Side-chain swaps in a minibinder for a pentacotripeptide-repeat protein

The target is the pentacotripeptide-repeat region of a PRORP domain-containing protein from fabids.

Target sequence: MVEASEMVSQFNRFKETGIKLDEACYNIVMNALCKLGEMDGAVALLIEMKGRRTIPDIVSYTTLIHGYCLEGKLNDALSLFHEMKMNGRKPDVVTYNVLVGGFSRNGVVQYNHLRLMYRG

Starting binder: SSNDWGNVDPDVVERFKELLRKITSGEMTVAQARAKLEEMQAESPDNTGLHSFMFRILDVLAQ

Predicted complex (target, then binder):
Amino acid sequence: MVEASEMVSQFNRFKETGIKLDEACYNIVMNALCKLGEMDGAVALLIEMKGRRTIPDIVSYTTLIHGYCLEGKLNDALSLFHEMKMNGRKPDVVTYNVLVGGFSRNGVVQYNHLRLMYRG
Amino acid sequence: SSNDWGNVDPDVVERFKELLRKITSGEMTVAQARAKLEEMQAESPDNTGLHSFMFRILDVLAQ
């Protein structure tokens, strides 16, 4: 909580430097926030990217999907997975491996969830 | 904190962004990025806010 709050504060200061931010800048901070267990903050950055000219990419979505999976929030991970596809970002092998790992870790019946992931 | 961000050098910021891109792409490991950041800190010691931010990111990613 305190570490994540400081990370966000520092990122806000970095944004105030006036330098053009790209997806790599957002993605690495999102990754750090996920590792700190602060998914609300990480998702807020995805929303901020959409509100700017910085389009979320495959890394943006896969980072958050992985974070949700690690917290056992599988429905939220699936929602991001579907959003990723609706915005024209085709999931890759890393995305699927992250979801499979999340479902396996949380004791969910794997073949049903794999079927849902691959039917699209 | 906030007090060391007042005179940020744009060239230093661009170097940090390049470092972040290399980490994100997998071109550079976190350990390699840390070594590079230490060099950058020695070359431009008056950007303490940026250095603190970058080191914090690297420390978290290394966990």
């Amino acid at each position: 909580m305190v570490e994540a709050s400081e990370m966000v504060s520092q990122f806000n200061r970095f944004k105030e430097t006036g330098i053009k931010l790209d997806e790599a800048c957002y993605n690495i901070v999102m990754n750090a926030l996920c590792k700190l267990g602060e998914m609300d903050g990480a998702v807020a950055l995805l929303i901020e990217m959409k509100g700017r000219r910085t389009i979320p990419d495959i890394v943006s979505y896969t980072t958050l999907i992985h974070g949700y999976c690690l917290e056992g929030k599988l429905n939220d991970a699936l929602s991001l997975f579907h959003e990723m596809k609706m915005n024209g970002r085709k999931p890759d092998v890393v995305t699927y491996n992250v979801l499979v790992g999340g479902f396996s870790r949380n004791g969910v019946v794997q073949y049903n969830h794999l079927r849902l992931m691959y039917r699209g | 904190s906030s007090n060391d961000w007042g005179n940020v050098d744009p060239d230093v910021v661009e170097r940090f962004k390049e470092l972040l891109r290399k980490i994100t792409s997998g071109e550079m490991t976190v350990a390699q990025a840390r070594a590079k950041l230490e060099e950058m800190q020695a070359e431009s010691p008056d950007n303490t806010g940026l250095h603190s931010f970058m080191f914090r990111i690297l420390d978290v990613l290394a966990q």

Every structure and outcome here comes from a prediction of the interface, and none from a measurement.

Step 1. Q: The starting binder serves as the parent sequence, the basis for comparison. What does S52T do, given that Ser52 in binder helix 3 hydrogen-bonds to target Gln10? A: The modelled interaction gets weaker, and the swap is dropped. Thr52 only grazes Gln10. Binder Arg56 loses its hydrogen bond to Gln10 and its contact with target Met7, while binder Thr24 picks up target Val59. Threonine's branched side chain may sit awkwardly in this helix, though the contacts do not settle the cause.

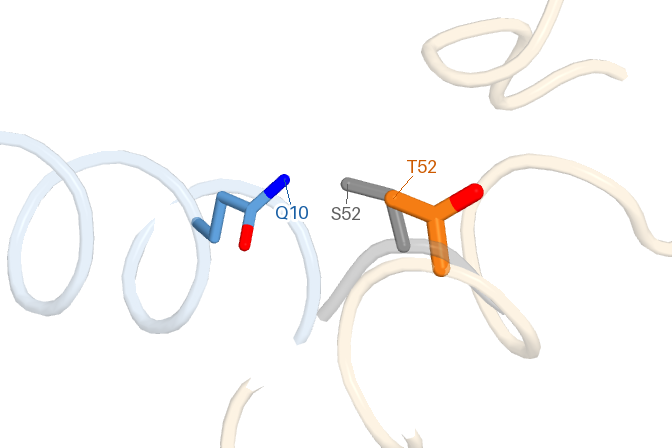
S52T beside target Gln10, with the old side chain gray, the new one orange and the target's residues blue. Here and below, any dashes link polar atoms that lie close in one sampled model; the text counts only contacts that most of the models share.

Step 2. Q: Binder Val13 rests against target Phe14 and Ile19, binder Thr24 brushes target Ala24 and Ile28, and binder Ser52 bonds to target Gln10. How does V13A/T24D/S52D fare? A: It is a far poorer predicted binder, with no reliable placement on the target, and is discarded. Trimming a nonpolar contact and adding negative charges at the interface could each contribute.

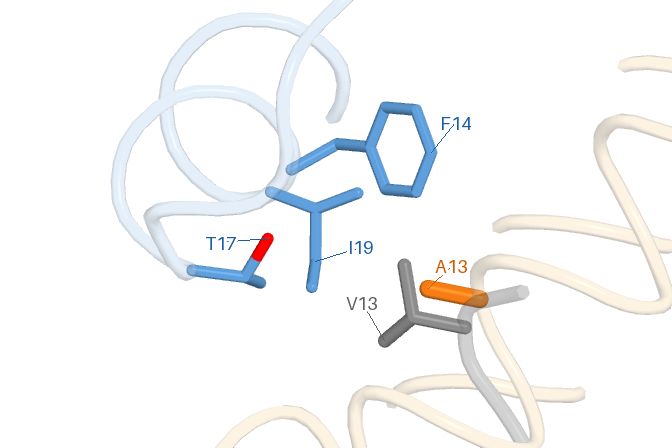
V13A laid onto the parent's pose, with target Phe14, Thr17 and Ile19.

Step 3. Q: Phe53 in binder helix 3 nestles among target Gln10, Phe11, Phe14 and Val29. What follows from F53E? A: The predicted effect is strongly negative, so Phe53 stays. The variant has no dependable binding position. Glutamate probably pays heavily for bringing a charge into a largely oily pocket, away from water.

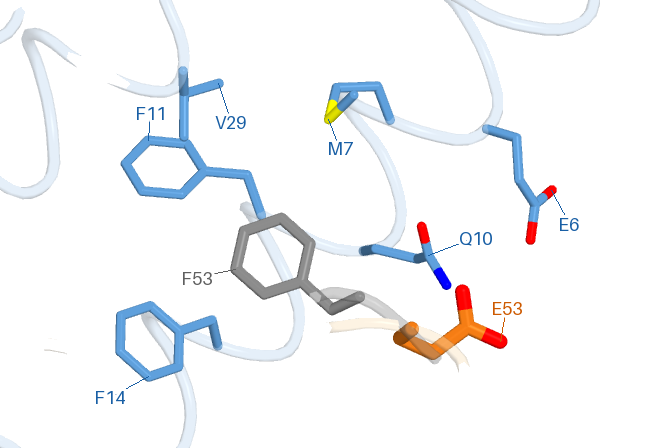
F53E laid onto the parent's pose, with target Met7, Gln10, Phe11, Phe14 and Val29.

Step 4. Q: What about E14L/F53P/R56I? Binder Glu14 skims target Ile19, binder Phe53 fills its pocket, and binder Arg56 lies along target Glu6, Met7 and Gln10, hydrogen-bonding to the last. A: The set is computed to be highly unfavorable and is rejected. How it would dock is uncertain. Proline removes the ring and may distort helix 3, and isoleucine cannot make arginine's hydrogen bond, but the effects cannot be separated.

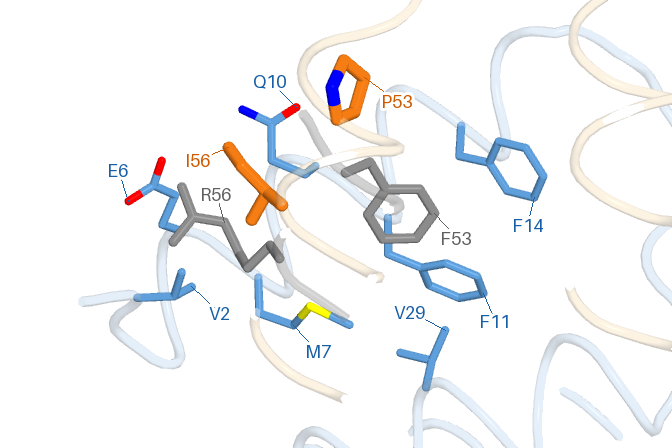
R56I and F53P, with target Glu6, Met7, Gln10, Phe11, Phe14 and Val29.

Step 5. Q: Binder Ser2 has no lasting target contact, and binder Glu14 only skims target Ile19. Lys17 in binder helix 1 leans on target Ile19 and Cys25 and hydrogen-bonds to the backbone of target Lys20. What does S2Q/E14V/K17Y do? A: It gives a poorer predicted binder, and the parent sequence stands. No trustworthy complex emerges. A stiff tyrosine may not reach the backbone as lysine does, although the other swaps could also matter.

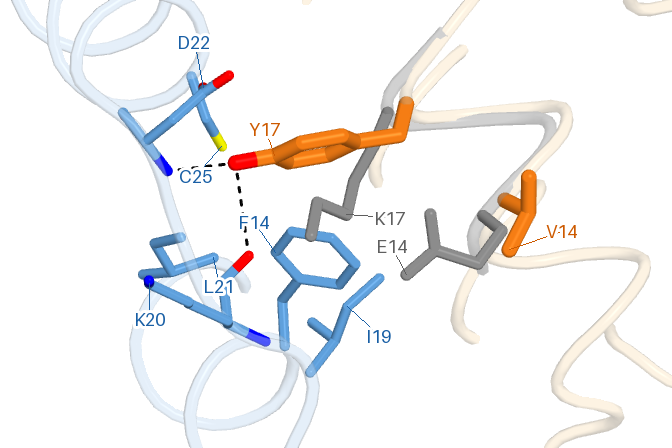
K17Y and E14V, with target Phe14, Ile19, Lys20, Asp22 and Cys25.

Step 6. Q: What happens with S52R, which replaces the binder serine that hydrogen-bonds to target Gln10? A: Predicted binding is about unchanged, and serine is retained. Arg52 makes only glancing contact with Gln10, binder Arg56 lets go of target Met7 and Gln10, and binder Thr24 meets target Val59. These shifts resemble those with threonine, so the lost hydrogen bonds do not by themselves explain step 1. Arginine may simply suit a helix better.

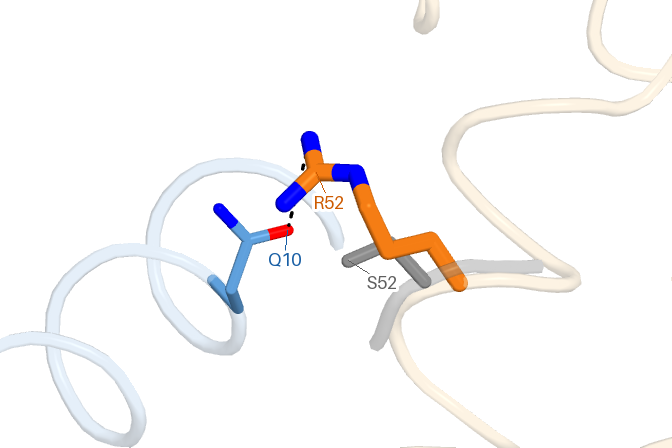
S52R next to target Gln10.

Step 7. Q: Binder Lys17 lies across target Ile19 and Cys25 and bonds to the backbone of target Lys20. How does K17D alone fare? A: The modelled interaction gets much weaker, so lysine stays. The variant cannot be placed with confidence. Aspartate lacks both the long carbon chain and the hydrogen-bond donor, and nearby target Asp22 may repel it.

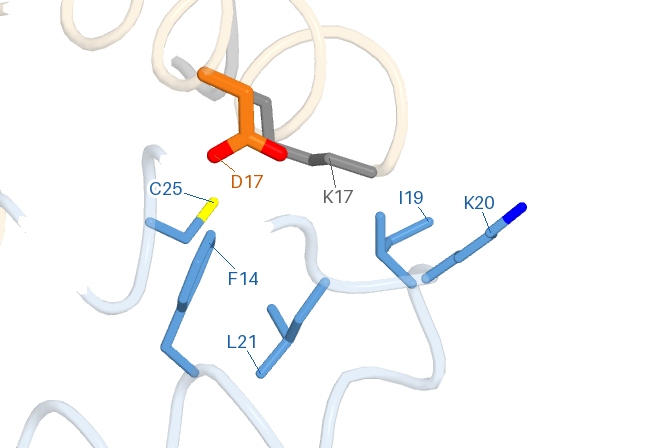
K17D laid onto the parent's pose, with target Phe14, Ile19, Lys20 and Cys25.

Step 8. Q: Val13 in binder helix 1 touches target Phe14 and Ile19. What is the effect of V13K? A: The predicted effect is negative, and the swap is set aside. Lys13 contacts target Thr17 and Ile19 and hydrogen-bonds to the Thr17 backbone. It no longer reaches Phe14, and binder Val8 loses Thr17. The new bond may not repay the cost of putting a charge beside a nonpolar patch.

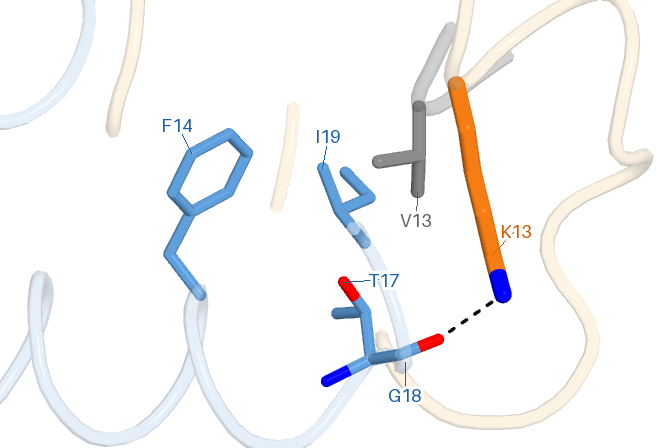
V13K with target Phe14, Thr17, Gly18 and Ile19.

Step 9. Q: What does F53Q do where the binder's ring meets target Gln10, Phe11, Phe14 and Val29? A: The result is a much poorer predicted binder, which is not kept. Its position on the target is unresolved. Glutamine is neutral, so charge is unlikely to be the whole explanation for step 3. The pocket seems to need something the ring supplies.

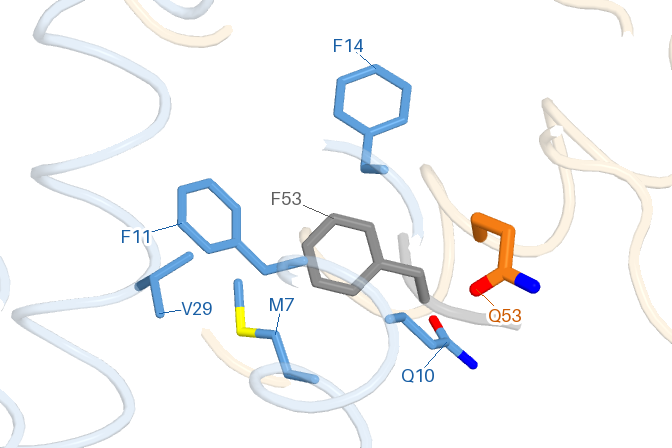
F53Q with target Met7, Gln10, Phe11, Phe14 and Val29.

Step 10. Q: Binder Asn3, in the opening loop, brushes target Arg13. Binder Val13 touches target Phe14 and Ile19, and binder Phe53 occupies the pocket. How does N3A/V13M/F53N compare? A: This combination is computed to be very unfavorable and is abandoned. It yields no credible docked structure. Small, polar Asn53 is the likeliest cause, given steps 3 and 9, and the other swaps cannot be judged separately.

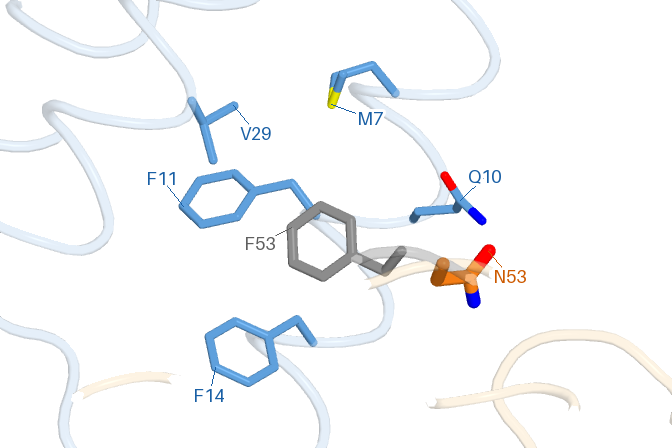
F53N laid onto the parent's pose, with target Met7, Gln10, Phe11, Phe14 and Val29.

Step 11. Q: What comes of L20D/L50M/Q63E? Binder Leu20 sits against target Cys25 and Ile28, binder Leu50 against target Phe14, and the binder's terminal Gln63 just reaches target Lys35. A: The modelled interaction becomes far weaker, leaving the parent sequence in place. No arrangement of the two proteins is convincing. Aspartate on the nonpolar Cys25 and Ile28 surface is a plausible cause, though it is not tested alone.

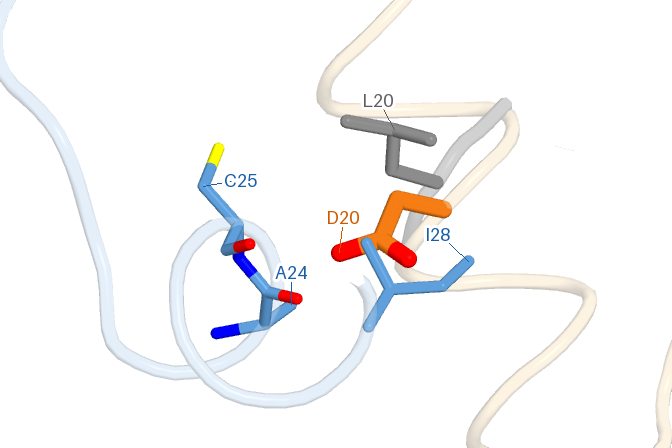
L20D laid onto the parent's pose, with target Ala24, Cys25 and Ile28.

Step 12. Q: Binder Leu20 covers target Cys25 and Ile28, binder Phe53 fills the pocket, and binder Ile57 touches target Met7 and Ile28. What does L20N/F53M/I57P do? A: Its predicted effect is sharply negative, and none of it is carried forward. The binding position is left in doubt. Several nonpolar contacts change together, and proline, which lacks a backbone NH, may also break helix 3.

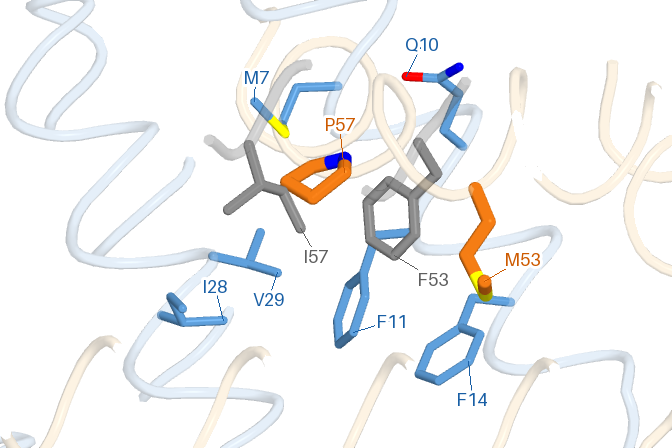
F53M and I57P laid onto the parent's pose, with target Met7, Gln10, Phe11, Phe14, Ile28 and Val29.

Step 13. Q: Binder Glu14 skims target Ile19, binder Ile23 rests on target Ile28, and binder Arg56 runs past target Glu6 and Met7 and bonds to target Gln10. How does E14R/I23M/R56E fare? A: The variant is a far poorer predicted binder and is discarded. It has no well-defined docking position. Glu56 would face the like charges of target Glu3 and Glu6, so repulsion may be part of the reason.

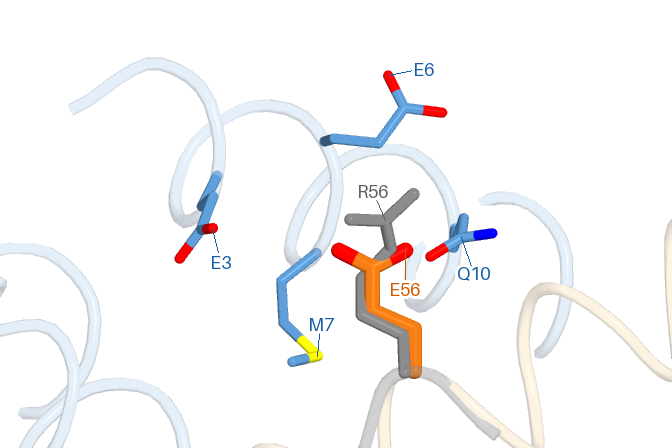
R56E laid onto the parent's pose, with target Glu3, Glu6, Met7 and Gln10.

Step 14. Q: What happens with F53L, which puts another nonpolar binder side chain among target Gln10, Phe11, Phe14 and Val29? A: The modelled interaction gets much weaker, and phenylalanine remains. The leucine variant cannot be positioned reliably. Being oily is apparently not enough here: the pocket probably depends on a large, flat ring meeting the target's own aromatic side chains.

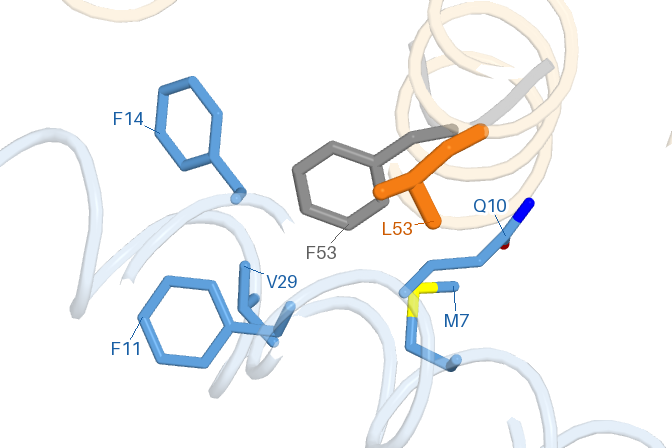
F53L laid onto the parent's pose, with target Met7, Gln10, Phe11, Phe14 and Val29.

Step 15. Q: Thr24 in binder helix 1 only brushes target Ala24 and Ile28. What does T24N do? A: It makes a far better predicted binder, which becomes the parent sequence. Asn24 settles against Ala24 and Ile28 and hydrogen-bonds to target Asn27, although binder Ile57 loses its contact with Ile28. The amide likely reaches a polar partner that threonine misses. Aspartate has a similar shape, but it came with other swaps in step 2, so the comparison is inconclusive.

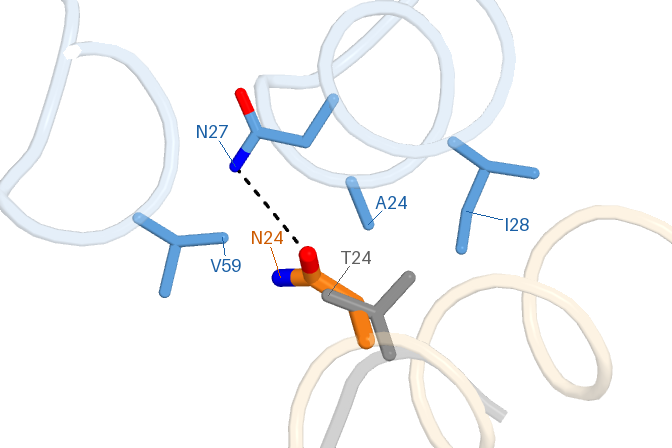
T24N with target Ala24, Asn27, Ile28 and Val59.

Step 16. Q: Binder Arg21 forms a salt bridge with target Asp22 and touches target Ala24. Binder Leu50 meets target Phe14, and binder Leu61 lies against target Ile28, Asn31, Ala32 and Lys35. What about R21A/L50P/L61M? A: Relative to the Asn24 parent, the set is computed to be strongly unfavorable, and it is dropped. The modelled complex is unreliable. Alanine cannot form the salt bridge and proline may disturb helix 3, but no single swap can be blamed.

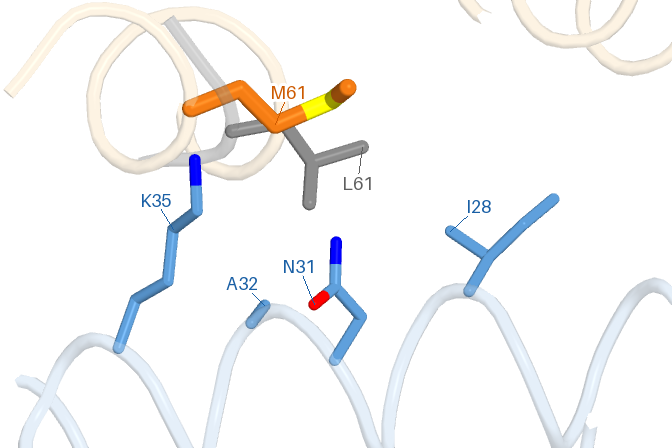
L61M with target Ile28, Asn31, Ala32 and Lys35.

Step 17. Q: Binder Asn3 and Met28, both in loops, make no consistent target contact in the current parent, while binder Val13 touches target Phe14 and Ile19. What does N3E/V13L/M28F do? A: The predicted effect is positive, and all of these swaps join Asn24 in the parent sequence. Leu13 contacts target Thr17 and Ile19, Glu3 grazes target Gln10, and Phe28 has no steady target partner. Binder Arg56 gains a salt bridge with target Glu6. Binder Trp5 and Val8 lose Thr17, and binder Leu61 loses target Ile28. Leucine may help by reaching much the same spot as lysine did in step 8 without a charge. The salt bridge may help too, and the credit cannot be divided.

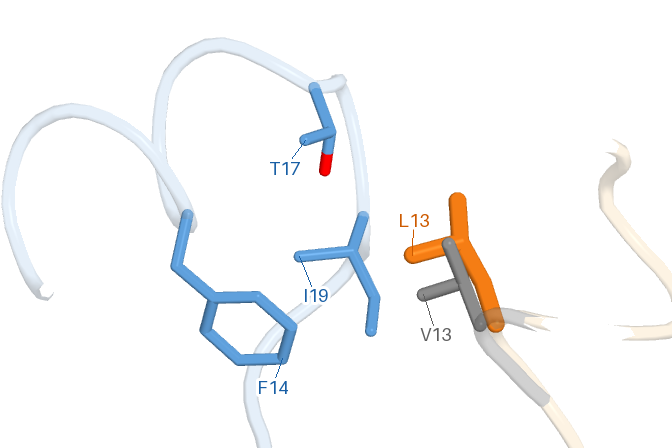
V13L with target Phe14, Thr17 and Ile19.

Step 18. Q: Binder Glu3 grazes target Gln10, binder Trp5 lies on target Gln10, Arg13 and Phe14, and binder Phe53 meets target Gln10, Phe11 and Phe14. How does E3M/W5L/F53A compare? A: The modelled interaction is far weaker, so the parent sequence is unchanged. No dependable docking is found. Both binder rings around Phe14 are removed, and earlier steps suggest that losing Phe53 could suffice.

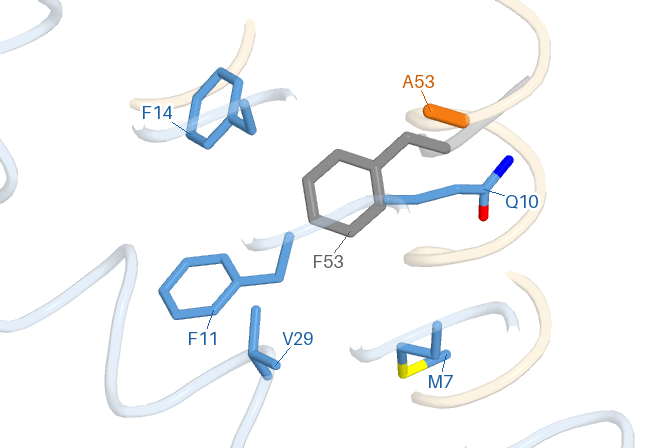
F53A laid onto the parent's pose, with target Met7, Gln10, Phe11, Phe14 and Val29.

Step 19. Q: In the current parent, Ile57 of binder helix 3 is again in contact with target Ile28. What follows from I57E? A: The swap is computed to be highly unfavorable, and isoleucine is kept. The variant's placement is uncertain. A carboxylate here would probably be shut away from water among nonpolar side chains, with nothing to balance its charge.

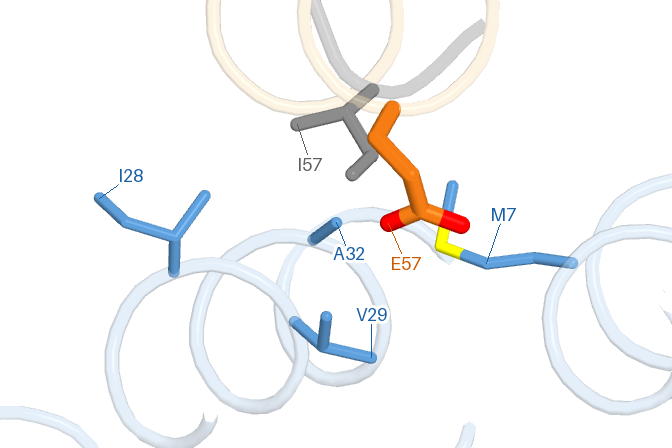
I57E laid onto the parent's pose, with target Met7, Ile28, Val29 and Ala32.

The best design overall comes from step 17 and carries N3E/V13L/T24N/M28F. It is a far better predicted binder than the start, and its interface is modelled with confidence.

Final binder: SSEDWGNVDPDVLERFKELLRKINSGEFTVAQARAKLEEMQAESPDNTGLHSFMFRILDVLAQ

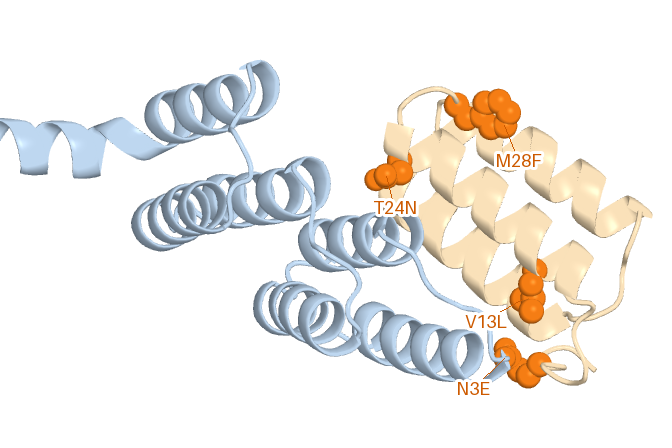
The whole final complex, with the target pale blue, the binder pale orange and the side chains that differ from the start as orange spheres.

The predictions favor a nonpolar core with well-matched polar groups around it. Binder position 53 needs its phenylalanine against target Phe11 and Phe14, where even leucine is a poor substitute. Position 57 prefers isoleucine to a charged residue beside target Ile28, and position 13 appears to suit a nonpolar side chain near target Ile19. Binder Trp5, Leu20, Ile23, Leu50, Val60 and Leu61 supply further nonpolar contact, though none is tested alone.

Among polar groups, the clearest predicted gain comes from asparagine at binder position 24, bonding to target Asn27. Lysine at 17 is favored for reaching the backbone of target Lys20. Binder Arg21 and Arg56 pair with target Asp22 and Glu6, respectively, and look worth keeping, although they are changed only alongside other swaps. Position 52 accepts serine or arginine better than threonine.

The predictions disfavor losing the ring at 53, an acidic side chain at 17, 53 or 57, and lysine at 13. On the weaker evidence of combined swaps, they also argue against proline in helix 3, polar residues at 20 and a negative charge at 56.